# Editing a nanobody against a Shewanella acetyltransferase

The target is ribosomal protein S18-alanine N-acetyltransferase from an unclassified Shewanella.

Target sequence: MTRQLTGLSLSDISAMASIAQQLDYPLSETSLQGCFGALYRVSGIRVVDELVGFCICQQIIDEVTLLDICVAPAYQGQGIGCQLLQDSQQAAKQANAVVIMLEVKASNLGAQRLYQKFGFEQTGKRPNYYQTPQGREDAILMDWRID

Starting nanobody, numbered sequentially along the chain: EVQLVESGGGLVQPGGSLRLSCAASGRTFADYAMAWFRQAPGQEREFVAGITRRRGSTLYADSVRGRFTNSRDNSKNTLYLQMNSLRAEDTAVYYCAAFEPFPRGPFDDPSQYAYWGQGTLVTVSS

Predicted complex (target, then binder):
Amino acid sequence: MTRQLTGLSLSDISAMASIAQQLDYPLSETSLQGCFGALYRVSGIRVVDELVGFCICQQIIDEVTLLDICVAPAYQGQGIGCQLLQDSQQAAKQANAVVIMLEVKASNLGAQRLYQKFGFEQTGKRPNYYQTPQGREDAILMDWRID
Amino acid sequence: EVQLVESGGGLVQPGGSLRLSCAASGRTFADYAMAWFRQAPGQEREFVAGITRRRGSTLYADSVRGRFTNSRDNSKNTLYLQMNSLRAEDTAVYYCAAFEPFPRGPFDDPSQYAYWGQGTLVTVSS
């Protein structure tokens, strides 16, 4: 099936929230409504007409924060997250950004390896930042510096 | 929680200069984009200048561009506003504020800022 990478709009909020709910990711429709202002870039990948993944970035002047990258469980392991991340890196370069910053759970070694593969480097840690069912967990801070 | 305290306000003549400081304590100052706002009597809070977390890149309101310089020193947990060529219309209470990373809205909107100082009065007398 051909994948289409597109910019998303307010009409995609219900589909985005559905993907987050499938992942038990805490991202409500109310939170998503705030992500379509001038500071934000929201992109997604569709298979046929179905939204299967999305990425939300916030850019303040020349600094980007990758806020969310979510892929529907049925489509994980197919390179959709990689494609969304690569698109975000290209969009940041074209928007004259100098860095993309993100936070990831310390236990999420898969995501950390993915970010490292795409040139992100650890810059710090927030102890006991995330609440999980097993207790508190550190956040790993990672930056991609744009030449 | 971060706590913010402004200082450096006072009385100054038109054309003069003043430097405001905002000392931060509590959580890591470096993780917040920061801004200065001001409020004249009977008016809403007005965005003055913003500054990014890492590189310290700045955004200015048109009314202050070229006259004010916003900067930060993350090693001292301090935000600065250098105000030059001051005018009577710059008279206001000046506030520093920390941009909340989870509310997702405009950088110049006061409602997007989680933490505020109590303000410092700047008076430019004619």
């Amino acid at each position: 099936m051909t994948r289409q990478l597109t910019g998303l709009s307010l009409s995609d909020i219900s589909a985005m929230a559905s993907i987050a709910q499938q992942l038990d990711y805490p991202l409500s429709e109310t939170s998503l409504q705030g992500c379509f202002g001038a500071l934000y870039r929201v992109s997604g990948i569709r298979v046929v007409d179905e939204l299967v993944g999305f990425c939300i970035c916030q850019q303040i002047i020349d600094e980007v924060t990758l806020l969310d990258i979510c892929v529907a469980p049925a489509y994980q392991g197919q390179g959709i997250g990689c494609q969304l991340l690569q698109d975000s890196q290209q969009a940041a370069k074209q928007a004259n950004a100098v860095v993309i910053m993100l936070e990831v759970k310390a236990s999420n070694l898969g995501a950390q390896r993915l970010y490292q593969k795409f040139g992100f480097e650890q810059t710090g840690k927030r102890p006991n930042y995330y609440q999980t069912p097993q207790g508190r967990e550190d956040a790993i801070l990672m930056d991609w510096r744009i030449d | 929680e971060v706590q913010l305290v402004e200082s450096g306000g006072g009385l100054v003549q038109p054309g003069g200069s003043l430097r405001l400081s905002c000392a931060a304590s509590g959580r890591t100052f470096a993780d917040y984009a920061m801004a200065w706002f001001r409020q004249a009597p009977g008016q809403e809070r007005e965005f003055v200048a913003g500054i990014t977390r890492r590189r310290g890149s700045t955004l200015y309101a048109d009314s202050v561009r070229g006259r004010f310089t916003n900067s930060r020193d993350n090693s001292k947990n301090t935000l600065y506003l250098q105000m030059n060529s001051l005018r009577a219309e710059d008279t206001a209470v000046y506030y520093c504020a920390a941009f909340e990373p989870f509310p997702r809205g405009p950088f110049d909107d006061p409602s997007q800022y989680a933490y505020w100082g109590q303000g410092t009065l700047v008076t430019v007398s004619s």

Every structure and every shift in binding described here comes from computation, not experiment.

## Round 1

With p.Arg53Ile + p.Glu100Asp, the modelled interface improves greatly. In CDR2, Ile53 gives up arginine's hydrogen bond to target Thr65 but still meets Glu63 and Met101. It also removes a positive charge near the target's Arg126, plausibly relieving repulsion. Asp100, in CDR3, has no steady partner, though its contribution cannot be separated out. Both edits enter the incumbent, the best design so far.

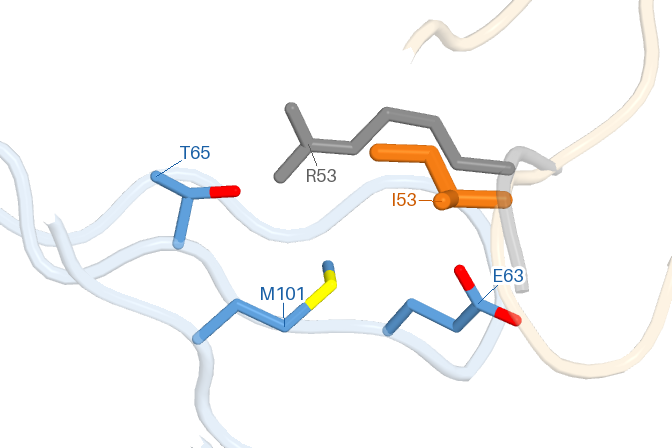
p.Arg53Ile beside target Glu63, Thr65 and Met101, with the old side chain gray, the new one orange and target residues blue. Here and below, any dashes link polar atoms that lie close in one sampled model; the description keeps to bonds found in a majority of the models.

## Round 2

p.Ile53Leu + p.Arg55Gly is predicted to bind far more weakly, and no reliable binding pose emerges. Both original residues hydrogen-bond to target Glu63 through the backbone. Glycine removes the side chain lying against target Val98 and may loosen CDR2.

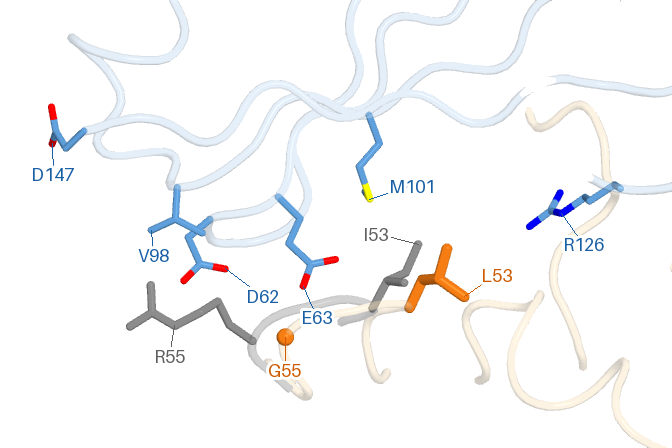
p.Ile53Leu + p.Arg55Gly near target Glu63, Val98 and Met101.

## Round 3

p.Ile53Arg + p.Pro103Ser + p.Arg104Tyr is markedly inferior by the score. In CDR3, Ser103 gains backbone hydrogen bonds to target Tyr40 and Gln58, while Tyr104 spreads across Leu27, Cys35 and Ile56. However, the salt bridge to target Asp68 becomes a hydrogen bond, and position 53 is charged again. Either could outweigh the gains.

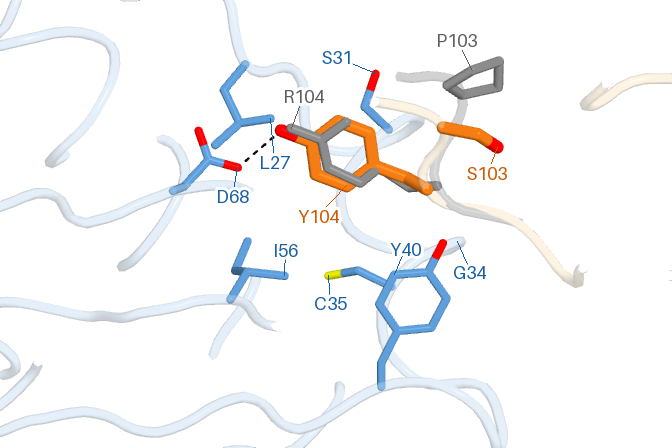
p.Arg104Tyr + p.Pro103Ser around target Cys35, Tyr40 and Asp68.

## Round 4

p.Arg27His + p.Arg54Gly + p.Gly105Ala is expected to hurt badly, leaving the nanobody's placement uncertain. Arg27, in CDR1, only grazes the target, and Gly105 bonds to its Tyr40 through the backbone. The likeliest loss is Arg54, which lies along target Glu63, Val99 and Met101 and pairs with Asp143.

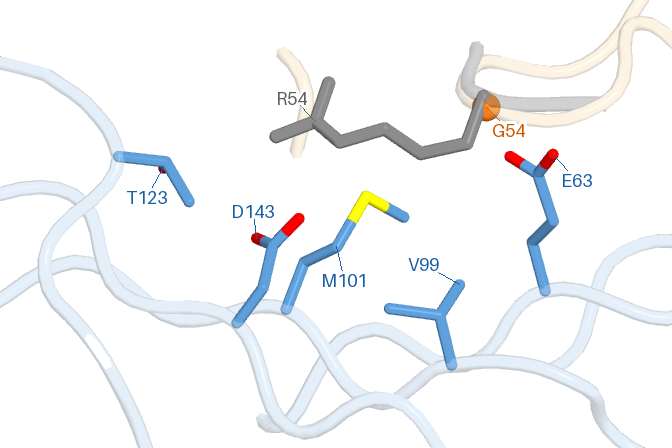
p.Arg54Gly, laid onto the earlier pose, near target Val99, Met101 and Asp143.

## Round 5

The modelled interface deteriorates sharply under p.Thr58Tyr + p.Leu59Tyr + p.Arg104Ser + p.Gly105Met. Serine is probably too short to replace Arg104 at target Asp68, and the tyrosines add bulk near Ile61. With no trustworthy pose, blame is hard to assign.

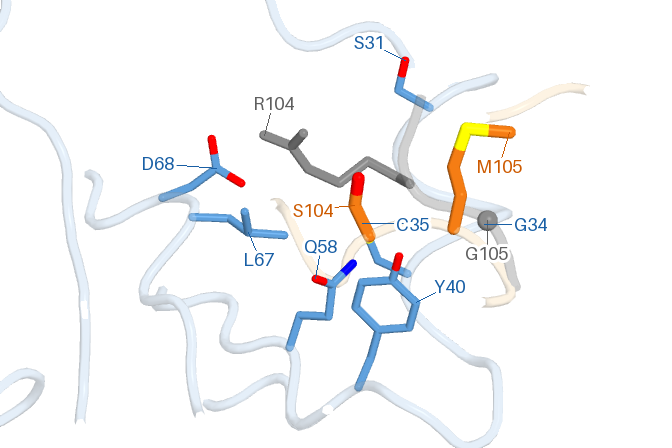
p.Arg104Ser + p.Gly105Met, laid onto the earlier pose, near target Tyr40, Leu67 and Asp68.

## Round 6

p.Asp31Ile + p.Ile53Gly + p.Phe99Pro makes the modelled interaction much weaker, again without a dependable pose. Asp31 only brushes the target, but Ile53 covers its Met101 and Phe99 its Gln58 and Ile60. Glycine and proline would shrink that cover and may distort the loops.

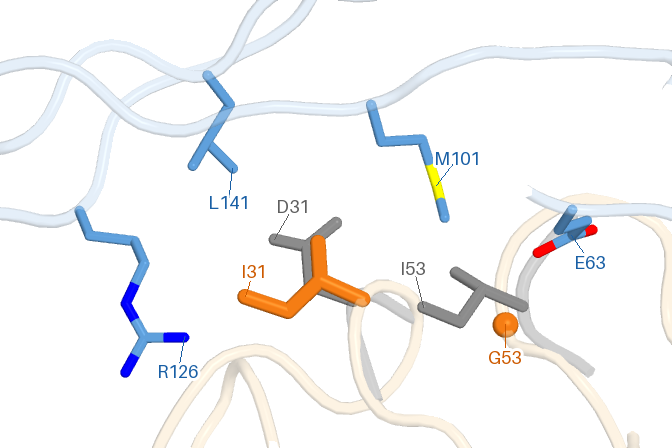
p.Ile53Gly + p.Asp31Ile near target Glu63, Met101 and Arg126.

## Round 7

p.Arg27Lys + p.Arg55Ser is predicted to bind more weakly. Lys27 has no steady partner. Ser55 hydrogen-bonds to target Asp62 and Glu63 but leaves Val98, while the binder's Thr52 and Leu59 lose contacts with the Ile60–Glu63 stretch. CDR2 seems less well seated.

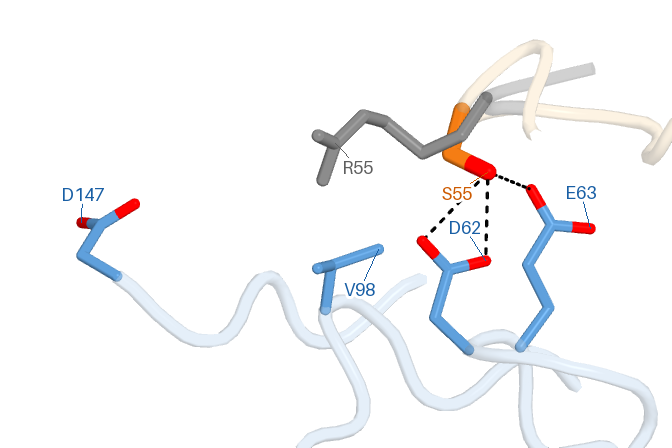
p.Arg55Ser beside target Asp62, Glu63 and Val98.

## Round 8

p.Ile53Arg + p.Pro103Ser + p.Arg104Lys fares far worse by the score. Lys104 keeps the charge but touches only target Cys35, losing Leu67 and the Asp68 salt bridge. Ser103 bonds as in round 3, and the returning Arg53 again shares the suspicion.

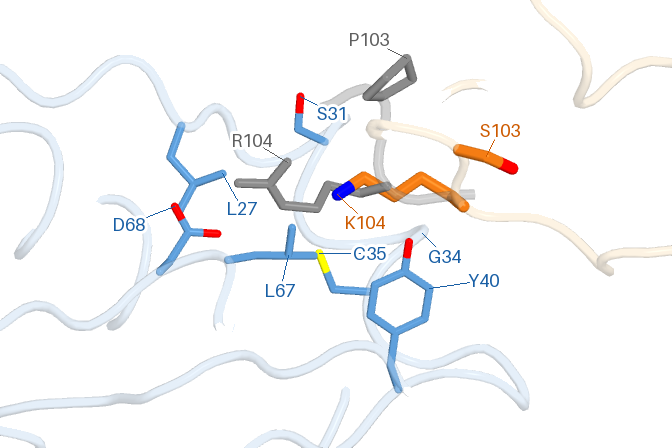
p.Arg104Lys + p.Pro103Ser around target Cys35, Leu67 and Asp68.

## Round 9

The modelled interaction gets stronger with p.Asp31Glu + p.Ala33Ile + p.Leu59Phe + p.Pro103Ser. The longer Glu31 forms a salt bridge with target Arg126, as does the binder's Asp100. Ile33 reaches target Ile60 and Phe59 spans Ile60 and Ile61, suiting this hydrophobic patch. Ser103 makes only glancing contact. No edit can claim sole credit, and all four join the incumbent.

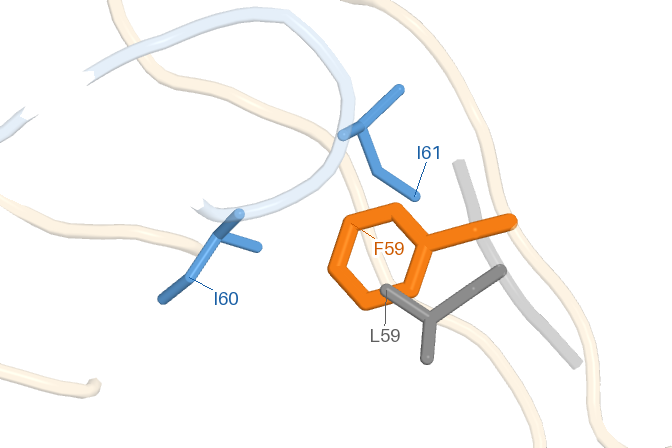
p.Leu59Phe beside target Ile60 and Ile61.

## Round 10

p.Ile53Thr + p.Arg55Gln + p.Asp100Glu + p.Pro101Leu is expected to hurt. Thr53 keeps isoleucine's contacts and Leu101 adds one with target Met101. But neutral Gln55 cannot keep the salt bridge Arg55 now makes with target Asp62, and Glu100 merely skims Arg126. Those lost charge pairs may explain the decline.

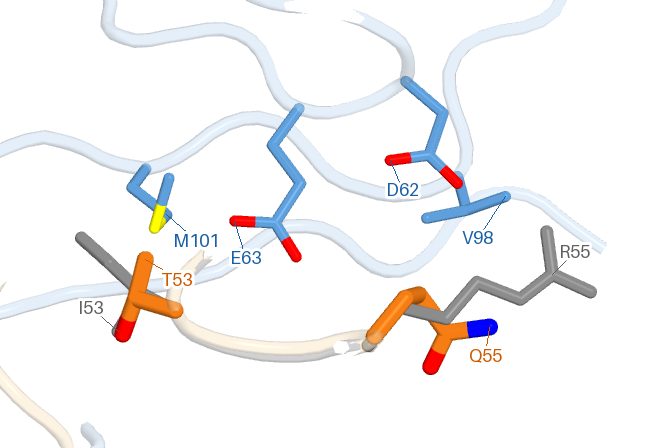
p.Arg55Gln + p.Ile53Thr near target Asp62, Glu63, Val98 and Met101.

## Round 11

p.Ile53Leu + p.Phe59Met + p.Arg104His + p.Gly105His leaves predicted binding about level, so the incumbent stays. Leu53 matches isoleucine's contacts, pointing suspicion for round 2 toward Gly55. Met59 lets go of target Ile60. His104 hydrogen-bonds to target Asp68 and Tyr40, and His105 preserves glycine's backbone bonds. The Asp68 salt bridge is apparently replaceable in this setting.

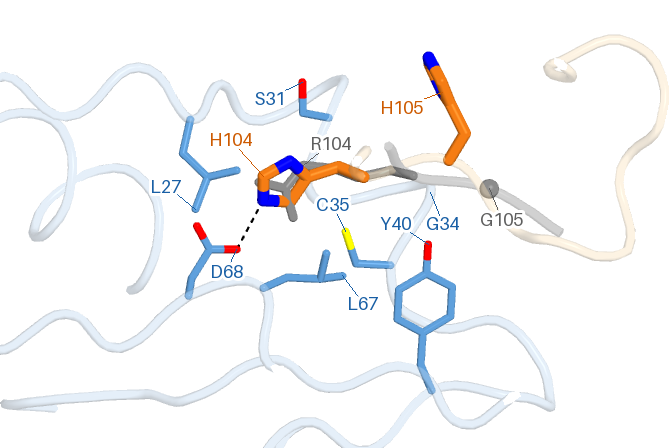
p.Arg104His + p.Gly105His around target Tyr40, Leu67 and Asp68.

## Round 12

With p.Gly56Lys + p.Asp100Trp + p.Arg104Trp, the modelled interface deteriorates greatly. Lys56 stays peripheral, just reaching target Glu63. Trp100 lies against target Arg126 and Tyr129, and Trp104 against Leu27, Ile56 and Asp68. Each tryptophan costs a salt bridge, and extra bulk seems poor compensation.

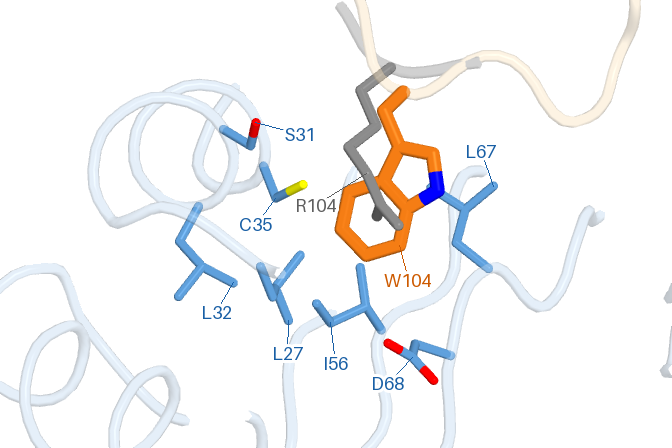
p.Arg104Trp among target Leu27, Ile56, Leu67 and Asp68.

## Round 13

p.Phe99Leu + p.Asp108Glu + p.Gln112Leu is superior by the score and becomes the incumbent. None of these CDR3 residues steadily touches the target, and Leu99 even gives up its Ile60. The effect may be indirect: binder Pro101 and Ser103 gain backbone hydrogen bonds to target Thr65 and Gln58, and binder Phe102 meets Leu67.

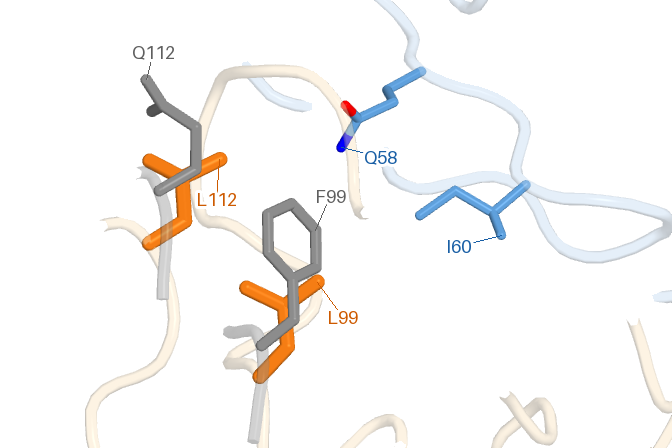
p.Phe99Leu + p.Gln112Leu, with target Gln58 and Ile60.

## Round 14

Predicted binding is far weaker for p.Glu31Lys + p.Arg55Glu + p.Ser57Ala + p.Phe107Glu, and no convincing pose is found. The charge reversals would put like charges near target Arg126 and Asp62. Ala57 cannot keep serine's hydrogen bond to Asp62, and Glu107 would bring charge to the target's hydrophobic Leu39 and Ile60.

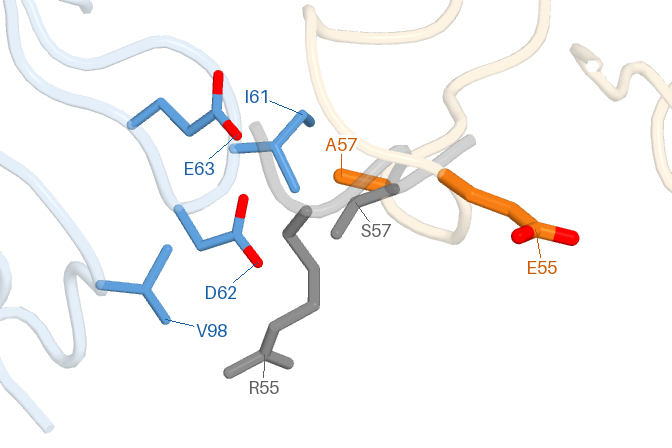
p.Arg55Glu + p.Ser57Ala, laid onto the earlier pose, near target Asp62, Glu63 and Val98.

## Round 15

The modelled interaction gets much weaker with p.Phe59Leu + p.Leu99Glu + p.Asp100Ala + p.Ser103Gly. Leu59 leaves target Ile60 and only grazes Ile61, Ala100 drops the Arg126 salt bridge, and Gly103 loses the Gln58 bond. Glu99 finds no partner. These losses probably add up.

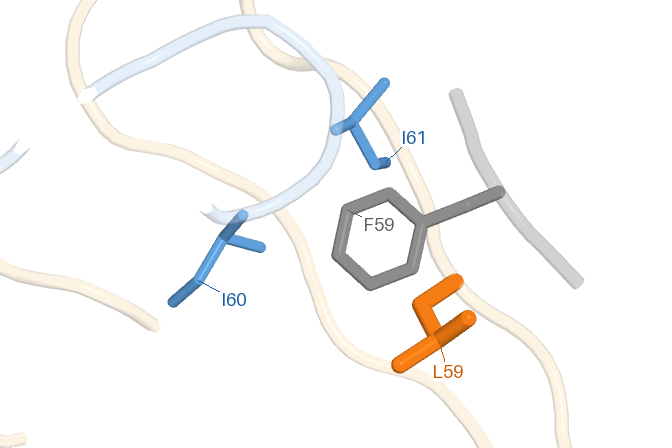
p.Phe59Leu beside target Ile60 and Ile61.

## Round 16

p.Thr52Phe + p.Arg54Phe is expected to hurt severely, with no credible pose. Phenylalanine can supply neither Thr52's hydrogen bond to target Glu63 nor Arg54's salt bridge to Asp143, and the rings may crowd CDR2.

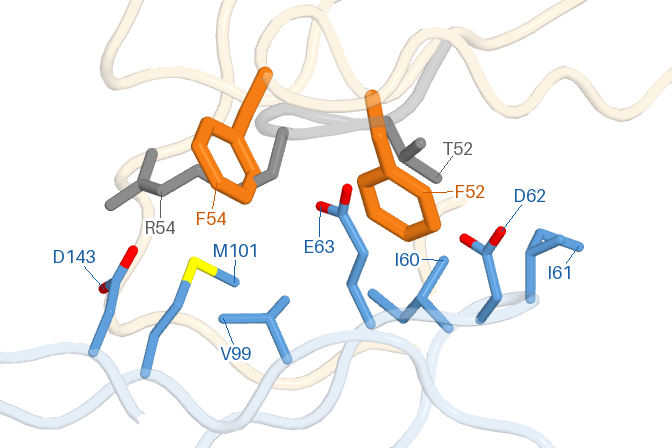
p.Arg54Phe + p.Thr52Phe, laid onto the earlier pose, near target Ile61, Glu63 and Asp143.

## The resulting design

The round 13 design is the overall best, carrying the edits from rounds 1, 9 and 13. It has a confidently modelled interface and is predicted to bind far more tightly than the start.

Its sequence: EVQLVESGGGLVQPGGSLRLSCAASGRTFAEYIMAWFRQAPGQEREFVAGITIRRGSTFYADSVRGRFTNSRDNSKNTLYLQMNSLRAEDTAVYYCAALDPFSRGPFEDPSLYAYWGQGTLVTVSS

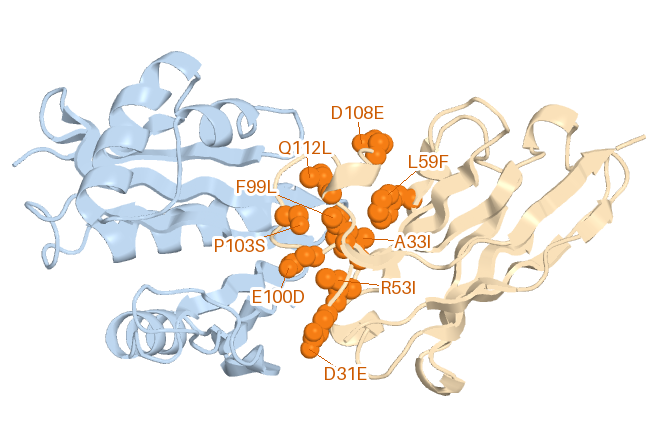
The final complex, with the target pale blue, the binder pale orange and side chains that differ from the start as orange spheres.

## What this target wants

Because edits came in groups, these preferences are inferences. In CDR2, the predictions favor backbone bonds from positions 53–55 to target Glu63, supported by small polar side chains at 52 and 57. They favor an aliphatic residue at 53 against target Met101, and arginines at 54 and 55 near the acidic Asp143 and Asp62.

Hydrophobic surfaces carry much of the rest: binder Phe59 and Phe107 cover target Leu39, Ile60 and Ile61, while Phe102 lies against Leu67 and Met101. In CDR3, the predictions also favor aspartate at 100 facing target Arg126, backbone bonds from 101, 103 and 105, and arginine, or possibly histidine, at 104 reaching target Asp68.

They disfavor positive charge near target Arg126, acids at binder positions 55 or 107, glycine at 53–55, and large aromatics in place of the binder's salt-bridging residues.